Student: The target is the DUF4376 domain-containing protein from Bombella dulcis: MNGPYYVIVDTDSRMTATCCGPLNATGKGYIPVSEKDYQTLCRQPGPGAKINPDGTIASLDVIIPLSAKRDILAQTTPEKMASGVYFQPSRSTAPILFPTDSASYTNTLQQSLVVKLDEWEDGTPWTLPDGSTVPMTGQDVTALCKKITAYRNACQAHASDISRQLDKGDDADITAGWPDNH

The starting minibinder is: SKEELRELIRQLRRSAEEVRRQARNPELRGKSITVSFEGQVMNGLLTEEGVEAVLDWIEEQIEQLRERIRQ

A model of the two together, with the target as the first chain:
């Protein structure tokens, strides 16, 4: 292990490169660092590390193992799918949050079949999780069902996109890009 | 010898071309490249600033070798 050790920073003091070796830091922007800090900085996954002028580490990116990212994705996906969608029934004055968990989705599909069989009476009350009711037309039930299906499918598609990025070794942001439920 | 120094320059130029090649590859975004020379190890992020830092260092090494050849 061959010091001296250096880091090169941009104008915001964020790491862009690391260097080690004798006698060769003759350019501007090389900041001497300890061997321990050099080893830490070499493991950083991107330009998030920030370096003080004296060579000490001001901040680091959080390093999340790939297996932990996959576990987070597996937990996040059903939570997003079950987060609900906003939909405004034709007889309502504002959008209402409808549940999109698996049981609620199954029930909505079953009610859409009642509409398909021409057995739905317009104005039939729809019970929400808080116990309140909303009058629904057959067209409202069909539109709600389509919106829930589209939302759940979009969440699954996004999760698949993240999974592909993780399989390539990309540093995917698990929290970004999820479909808007509004 | 002068020919040995010229061969080191050729190696550094091949390394610079590899750095530029990887910098153009969108599949490598968020990754880094390592170049070693005469006991030095330079690791740059594949960002515009990180690539510039690595290429500037390579050019400094080449210029040091050219000066040794002229002496």
């Amino acid at each position: 292990m061959n010091g001296p050790y250096y880091v090169i920073v941009d104008t915001d003091s964020r790491m862009t490169a690391t260097c080690c070796g004798p006698l060769n830091a003759t350019g501007k922007g090389y900041i001497p660092v300890s061997e321990k800090d050099y080893q830490t900085l070499c493991r950083q996954p991107g330009p998030g590390a920030k370096i003080n002028p004296d060579g000490t580490i001001a901040s680091l990116d959080v390093i999340i193992p790939l297996s932990a990212k996959r576990d987070i994705l597996a937990q996040t996906t059903p939570e997003k799918m079950a987060s609900g969608v906003y939909f405004q029934p034709s007889r309502s004055t504002a959008p209402i949050l409808f549940p999109t968990d698996s049981a609620s989705y199954t029930n909505t599909l079953q009610q859409s079949l009642v509409v398909k069989l021409d057995e739905w009476e317009d104005g039939t009350p729809w019970t929400l999780p808080d116990g309140s009711t909303v009058p629904m037309t057959g067209q409202d039930v069909t539109a709600l069902c389509k919106k829930i299906t589209a939302y759940r499918n979009a969440c699954q598609a996004h999760a698949s996109d993240i999974s592909r990025q993780l399989d390539k070794g990309d540093d995917a942001d698990i929290t970004a890009g999820w479909p808007d439920n509004h | 010898s002068k020919e040995e120094l010229r061969e080191l320059i050729r190696q550094l130029r091949r390394s610079a071309e590899e750095v530029r090649r990887q910098a153009r590859n969108p599949e490598l975004r968020g990754k880094s490249i390592t170049v070693s020379f005469e006991g030095q190890v330079m690791n740059g992020l594949l960002t515009e600033e990180g690539v510039e830092a690595v290429l500037d260092w390579i050019e400094e090494q080449i210029e040091q070798l050219r000066e040794r050849i002229r002496q």

Tutor: Every structure here, and every gain, loss or unchanged result, is a computational estimate rather than a measurement.

Student: What does M42I do in the binder's second strand?

Tutor: Predicted affinity stays about level. Neither methionine nor isoleucine gives a reliable placement on the target, so there are no contacts to compare. We keep the starting design.

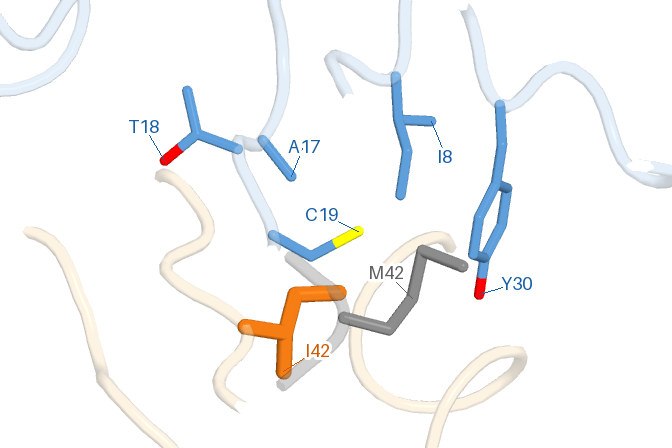
M42I near target I8, A17 and C19, with the old side chain gray, the new one orange and target residues blue. In every panel, a dashed line is a polar contact in that particular model; the discussion ignores those that don't recur across predictions.

Student: What about M42T with W57Y, in the second helix?

Tutor: Computed binding goes down. Both side chains become smaller and more polar, but with the placement still uncertain, contacts cannot say why. Neither is kept.

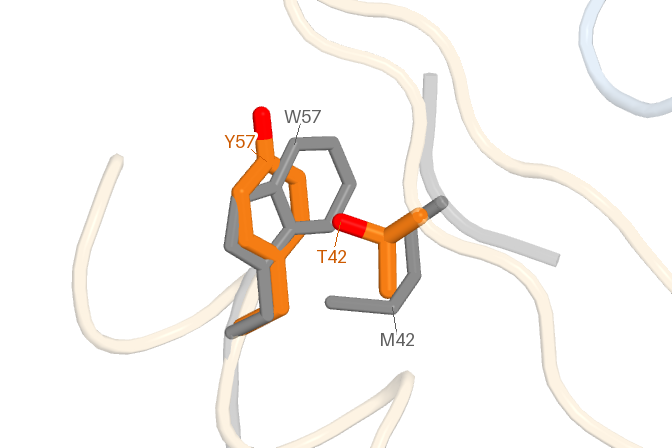
M42T and W57Y, with the old binder laid onto the new pose and no target residues drawn.

Student: And Q40N with M42I, both in the second strand?

Tutor: Predicted affinity is higher, and a credible interface appears. Binder N40 rests against target G21 and L23 and hydrogen-bonds to the L23 backbone, while I42 sits on target A17 and C19. Since M42I alone changed little, the shorter amide at 40 seems to make the difference, at least alongside isoleucine. This is the best design so far.

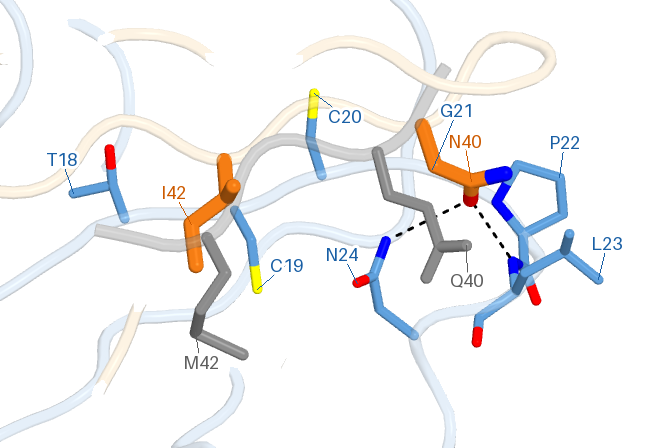
Q40N and M42I beside target C19, G21 and L23.

Student: Suppose we then make N40S?

Tutor: Computed binding hardly moves. Serine still meets target G21 and L23, though the hydrogen bond goes, as does binder W57's contact with target C19. That bond appears dispensable, and N40 stays.

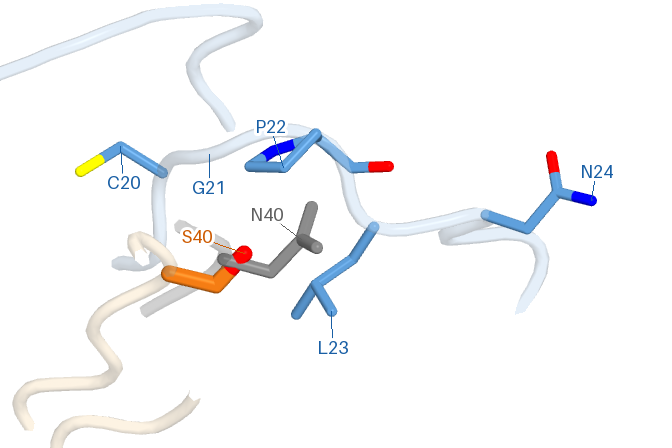
N40S beside target G21, P22 and L23.

Student: How do G39D, L45A and E49L fare together?

Tutor: They leave predicted affinity much the same. In a binder loop, D39 gains packing on target P22. In the strand, L45 lay against target T16, G46 and P47, with a backbone hydrogen bond to T16, but alanine only grazes them. Helix position 49 also loosens from target D10. Gains may offset losses; none is carried forward.

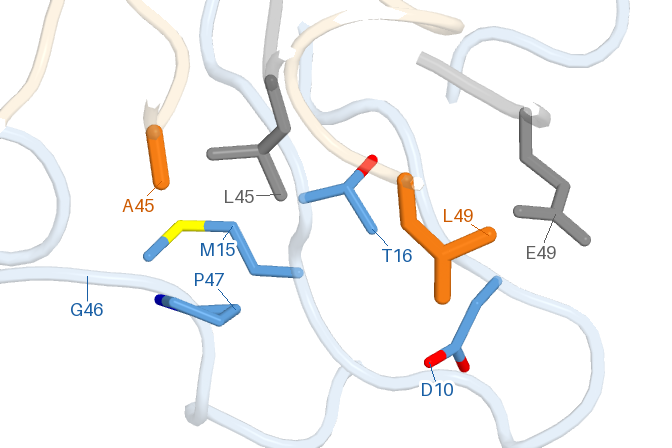
L45A and E49L near target D10, T16, G46 and P47.

Student: What happens with I42E and E49M?

Tutor: Computed binding drops sharply, and the binder has no dependable placement. I42 covered target A17 and C19, and E49 touched target D10. Burying a charge on that nonpolar patch is a plausible cause, though the two substitutions are not separated. We drop both.

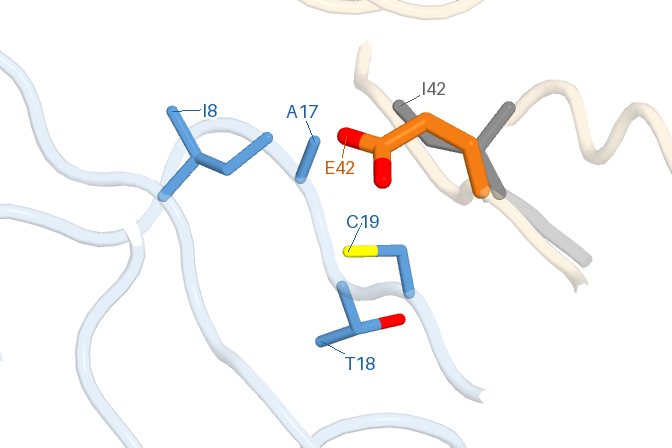
I42E laid onto the earlier design's pose, near target A17 and C19.

Student: And N40R with L45D?

Tutor: Predicted affinity is far lower, with the pose again uncertain. A long, charged arginine replaces the asparagine by target L23, and aspartate replaces the leucine by target G46 and P47. Either could be a poor match for those largely nonpolar surroundings. Both are discarded.

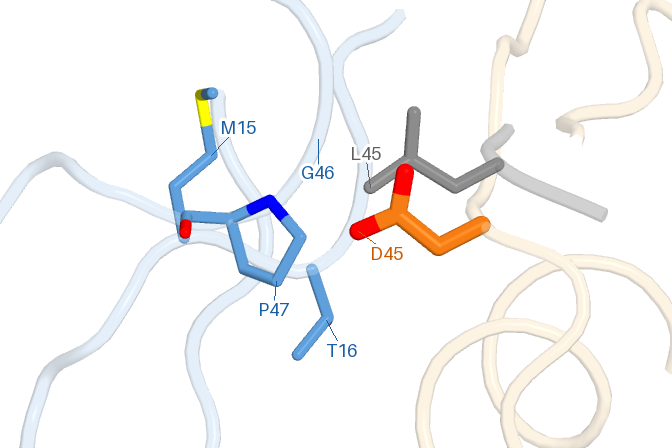
L45D near target M15, T16, G46 and P47.

Student: What about E38M in the loop and D56N in the second helix?

Tutor: Computed binding goes down, so neither stays. Binder E38 only brushed target L23, methionine makes no lasting contact, and position 56 makes none either way. Binder E60 even gains a hydrogen bond to target Y30, so the contacts do not explain the decline.

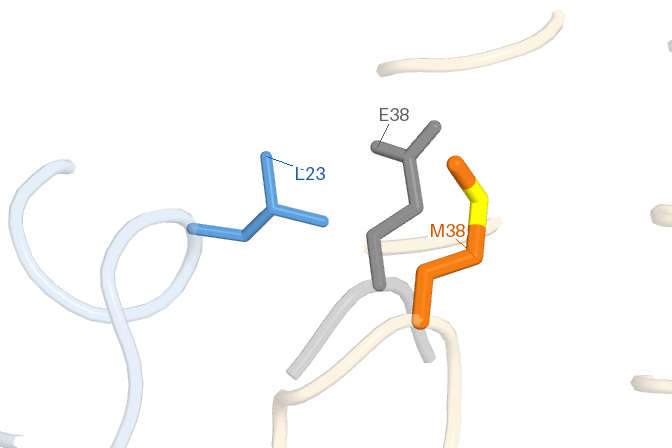
E38M near target L23.

Student: How does N40R do when paired with N43S?

Tutor: Predicted affinity is lower, and we keep neither. With no trustworthy pose, N40's contacts and the backbone hydrogen bond from binder N43 to target T18 are no longer assured. Both candidates carrying R40 lose their placement, which casts suspicion on arginine, although it never appears alone.

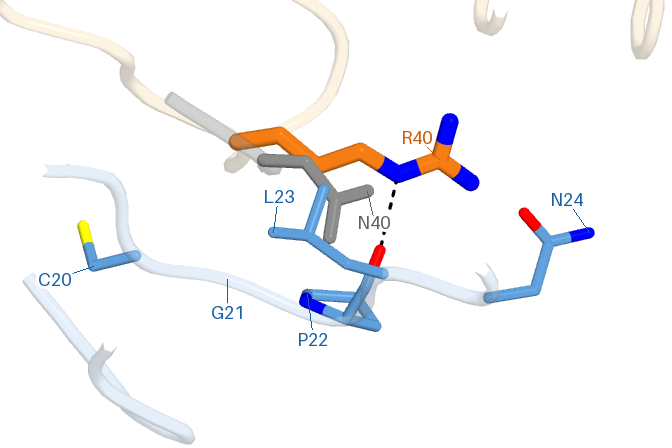
N40R beside target G21, P22 and L23.

Student: What does L45F do by itself?

Tutor: Computed binding goes up a great deal. Phenylalanine keeps the backbone bond to target T16 and the packing on G46 and P47, and also reaches target M15. Its broad ring probably fills this nonpolar site more fully. Elsewhere, binder R29 forms a salt bridge with target D71 and binder E27 meets target Q75, while E49 leaves target D10. This becomes the best design so far.

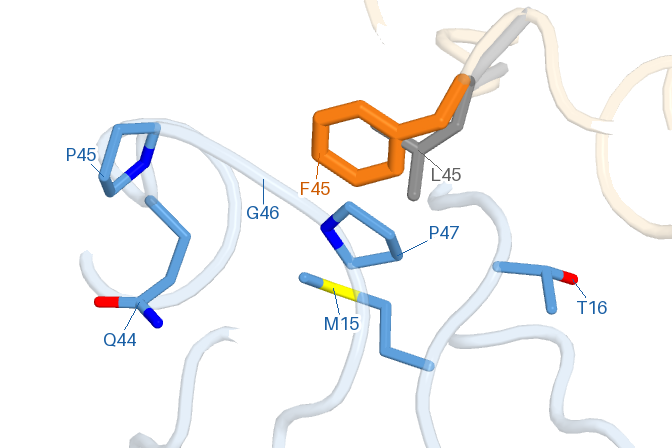
L45F near target M15, G46 and P47, with the old binder laid onto the new pose.

Student: And F37V, in the first strand, with N43R?

Tutor: Predicted affinity rises, and both carry forward. Position 37 has no stable target contact before or after. Binder R43 retains the backbone bond to target T18 and adds hydrogen bonds to the backbone of target C42 and Q44, plausibly thanks to its reach. The binder's second helix also engages target G21 and P22, while N40 releases target L23 and V41 loses packing on target C20. The credit cannot be divided between the substitutions.

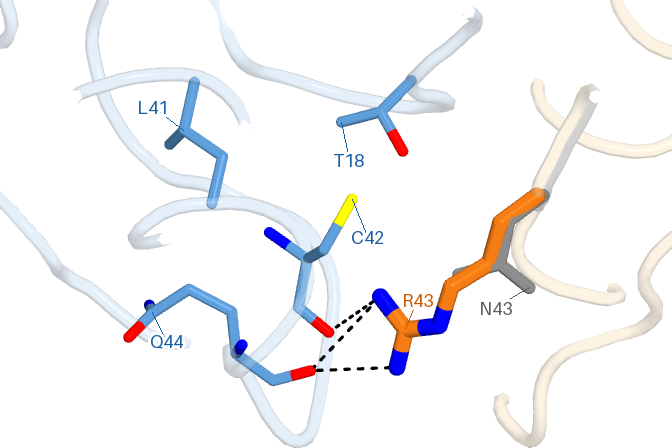
N43R near target T18, C42 and Q44.

Student: What comes of E49A and Q61H in the second helix?

Tutor: There is little change in computed binding. Alanine touches target T16 as glutamate did. Binder Q61 lay on target P22, whereas histidine just skims L23. Binder W57 and Q64 lose contacts with that target loop, but N40 regains its bond to L23, perhaps compensating. The best design so far stands.

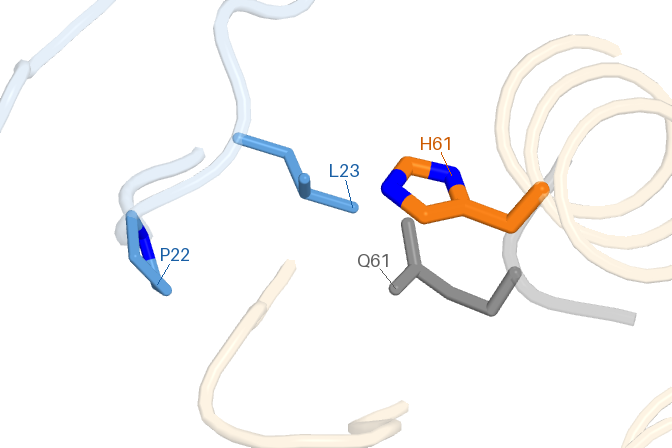
Q61H near target P22 and L23.

Student: How about E49Q, A53N and E60L, along that same helix?

Tutor: Computed binding goes up, and all three are kept. Q49 remains on target T16. N53 preserves alanine's contact with target I8, adds A17 and hydrogen-bonds to T16. Where E60 scarcely reached target P22, leucine settles against target L23, a natural nonpolar pairing. Binder Q64 gains a bond to the target N24 backbone, though some G21 and P22 contacts go. The new packing and bonds probably help, but no substitution is isolated.

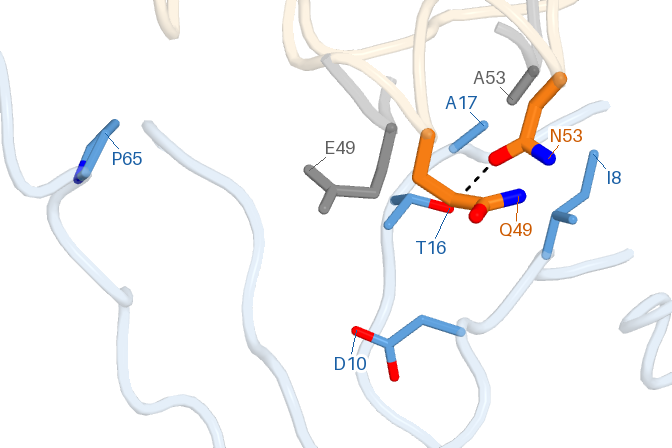
A53N and E49Q near target I8, T16 and A17.

Student: What do V41F, I42L and G44F do in the second strand?

Tutor: Predicted affinity falls steeply. Binder F41 keeps valine's packing and backbone bond with target C20, but L42 holds only C19, losing A17. F44 touches target T16 and A17 as lightly as glycine did. Despite some new contacts elsewhere, binder F45 loses its backbone bond to T16, suggesting that the added bulk disturbs the strand pairing. All three are set aside.

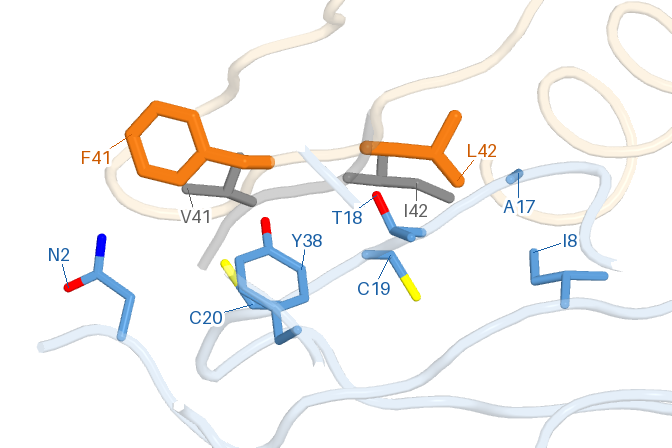
V41F and I42L near target A17, C19 and C20.

Student: And I42W, W57M and Q64M?

Tutor: Computed binding is much lower, so these are dropped. Binder W42 keeps target C19 and bonds to N24, but leaves A17. M57 moves from target C19 to I8, A17 and Y30. M64 still lies along the target loop but cannot make glutamine's hydrogen bonds to the P22 and N24 backbone. Binder F45 again loses its T16 bond. Bulk at 42 and the missing amide at 64 are both plausible causes.

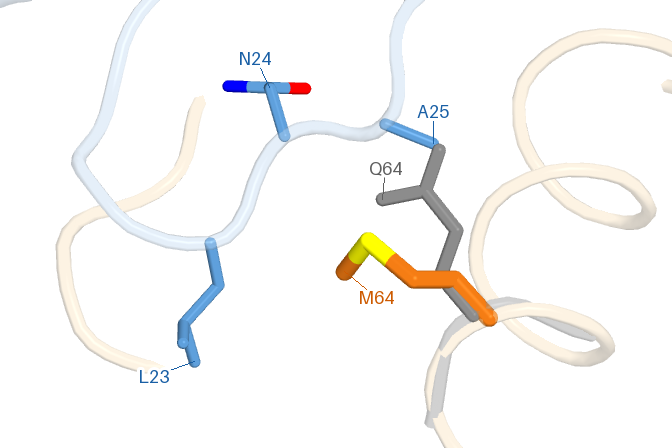
Q64M near target L23, N24 and A25, with the old binder laid onto the new pose.

Student: Which design comes out best overall?

Tutor: The one carrying F37V, Q40N, M42I, N43R, L45F, E49Q, A53N and E60L. Its predicted affinity is far higher than the start's, and its modelled interface is confident: SKEELRELIRQLRRSAEEVRRQARNPELRGKSITVSVEGNVIRGFLTEQGVENVLDWIELQIEQLRERIRQ

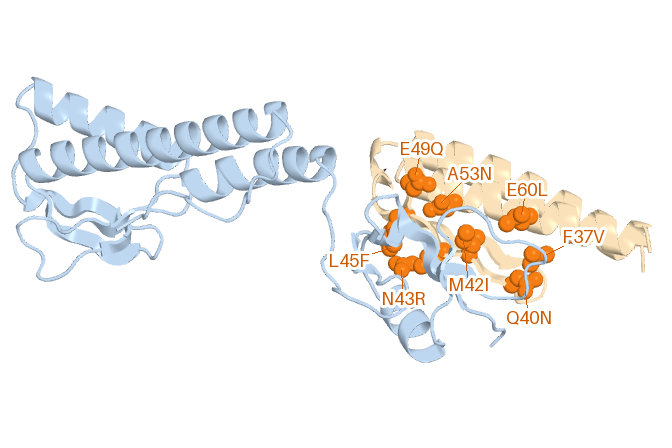
The whole final complex, with the target pale blue, the binder pale orange and side chains that differ from the start as orange spheres.

Student: So what does this target want from a binder?

Tutor: The predictions favor a strand paired with the target's own, through backbone bonds from binder 41, 43 and 45 to target C20, T18 and T16. The clearest preference is phenylalanine at 45, against target M15 and the P45 to P47 loop. They also favor isoleucine at 42, over target A17 and C19, and a small polar residue at 40.

With less certainty, since these were never varied alone, they favor arginine at 43 reaching the target backbone, and a supporting helix: nonpolar W57 and L60 on target C19 and L23, with amides at 53 and 64 bonding to target T16 and the loop around N24. Position 49 is comparatively tolerant.

Judging from combined substitutions, they disfavor acidic residues at 42 or 45, arginine at 40, and extra bulk at 41, 42 or 44 that may loosen the strand pairing.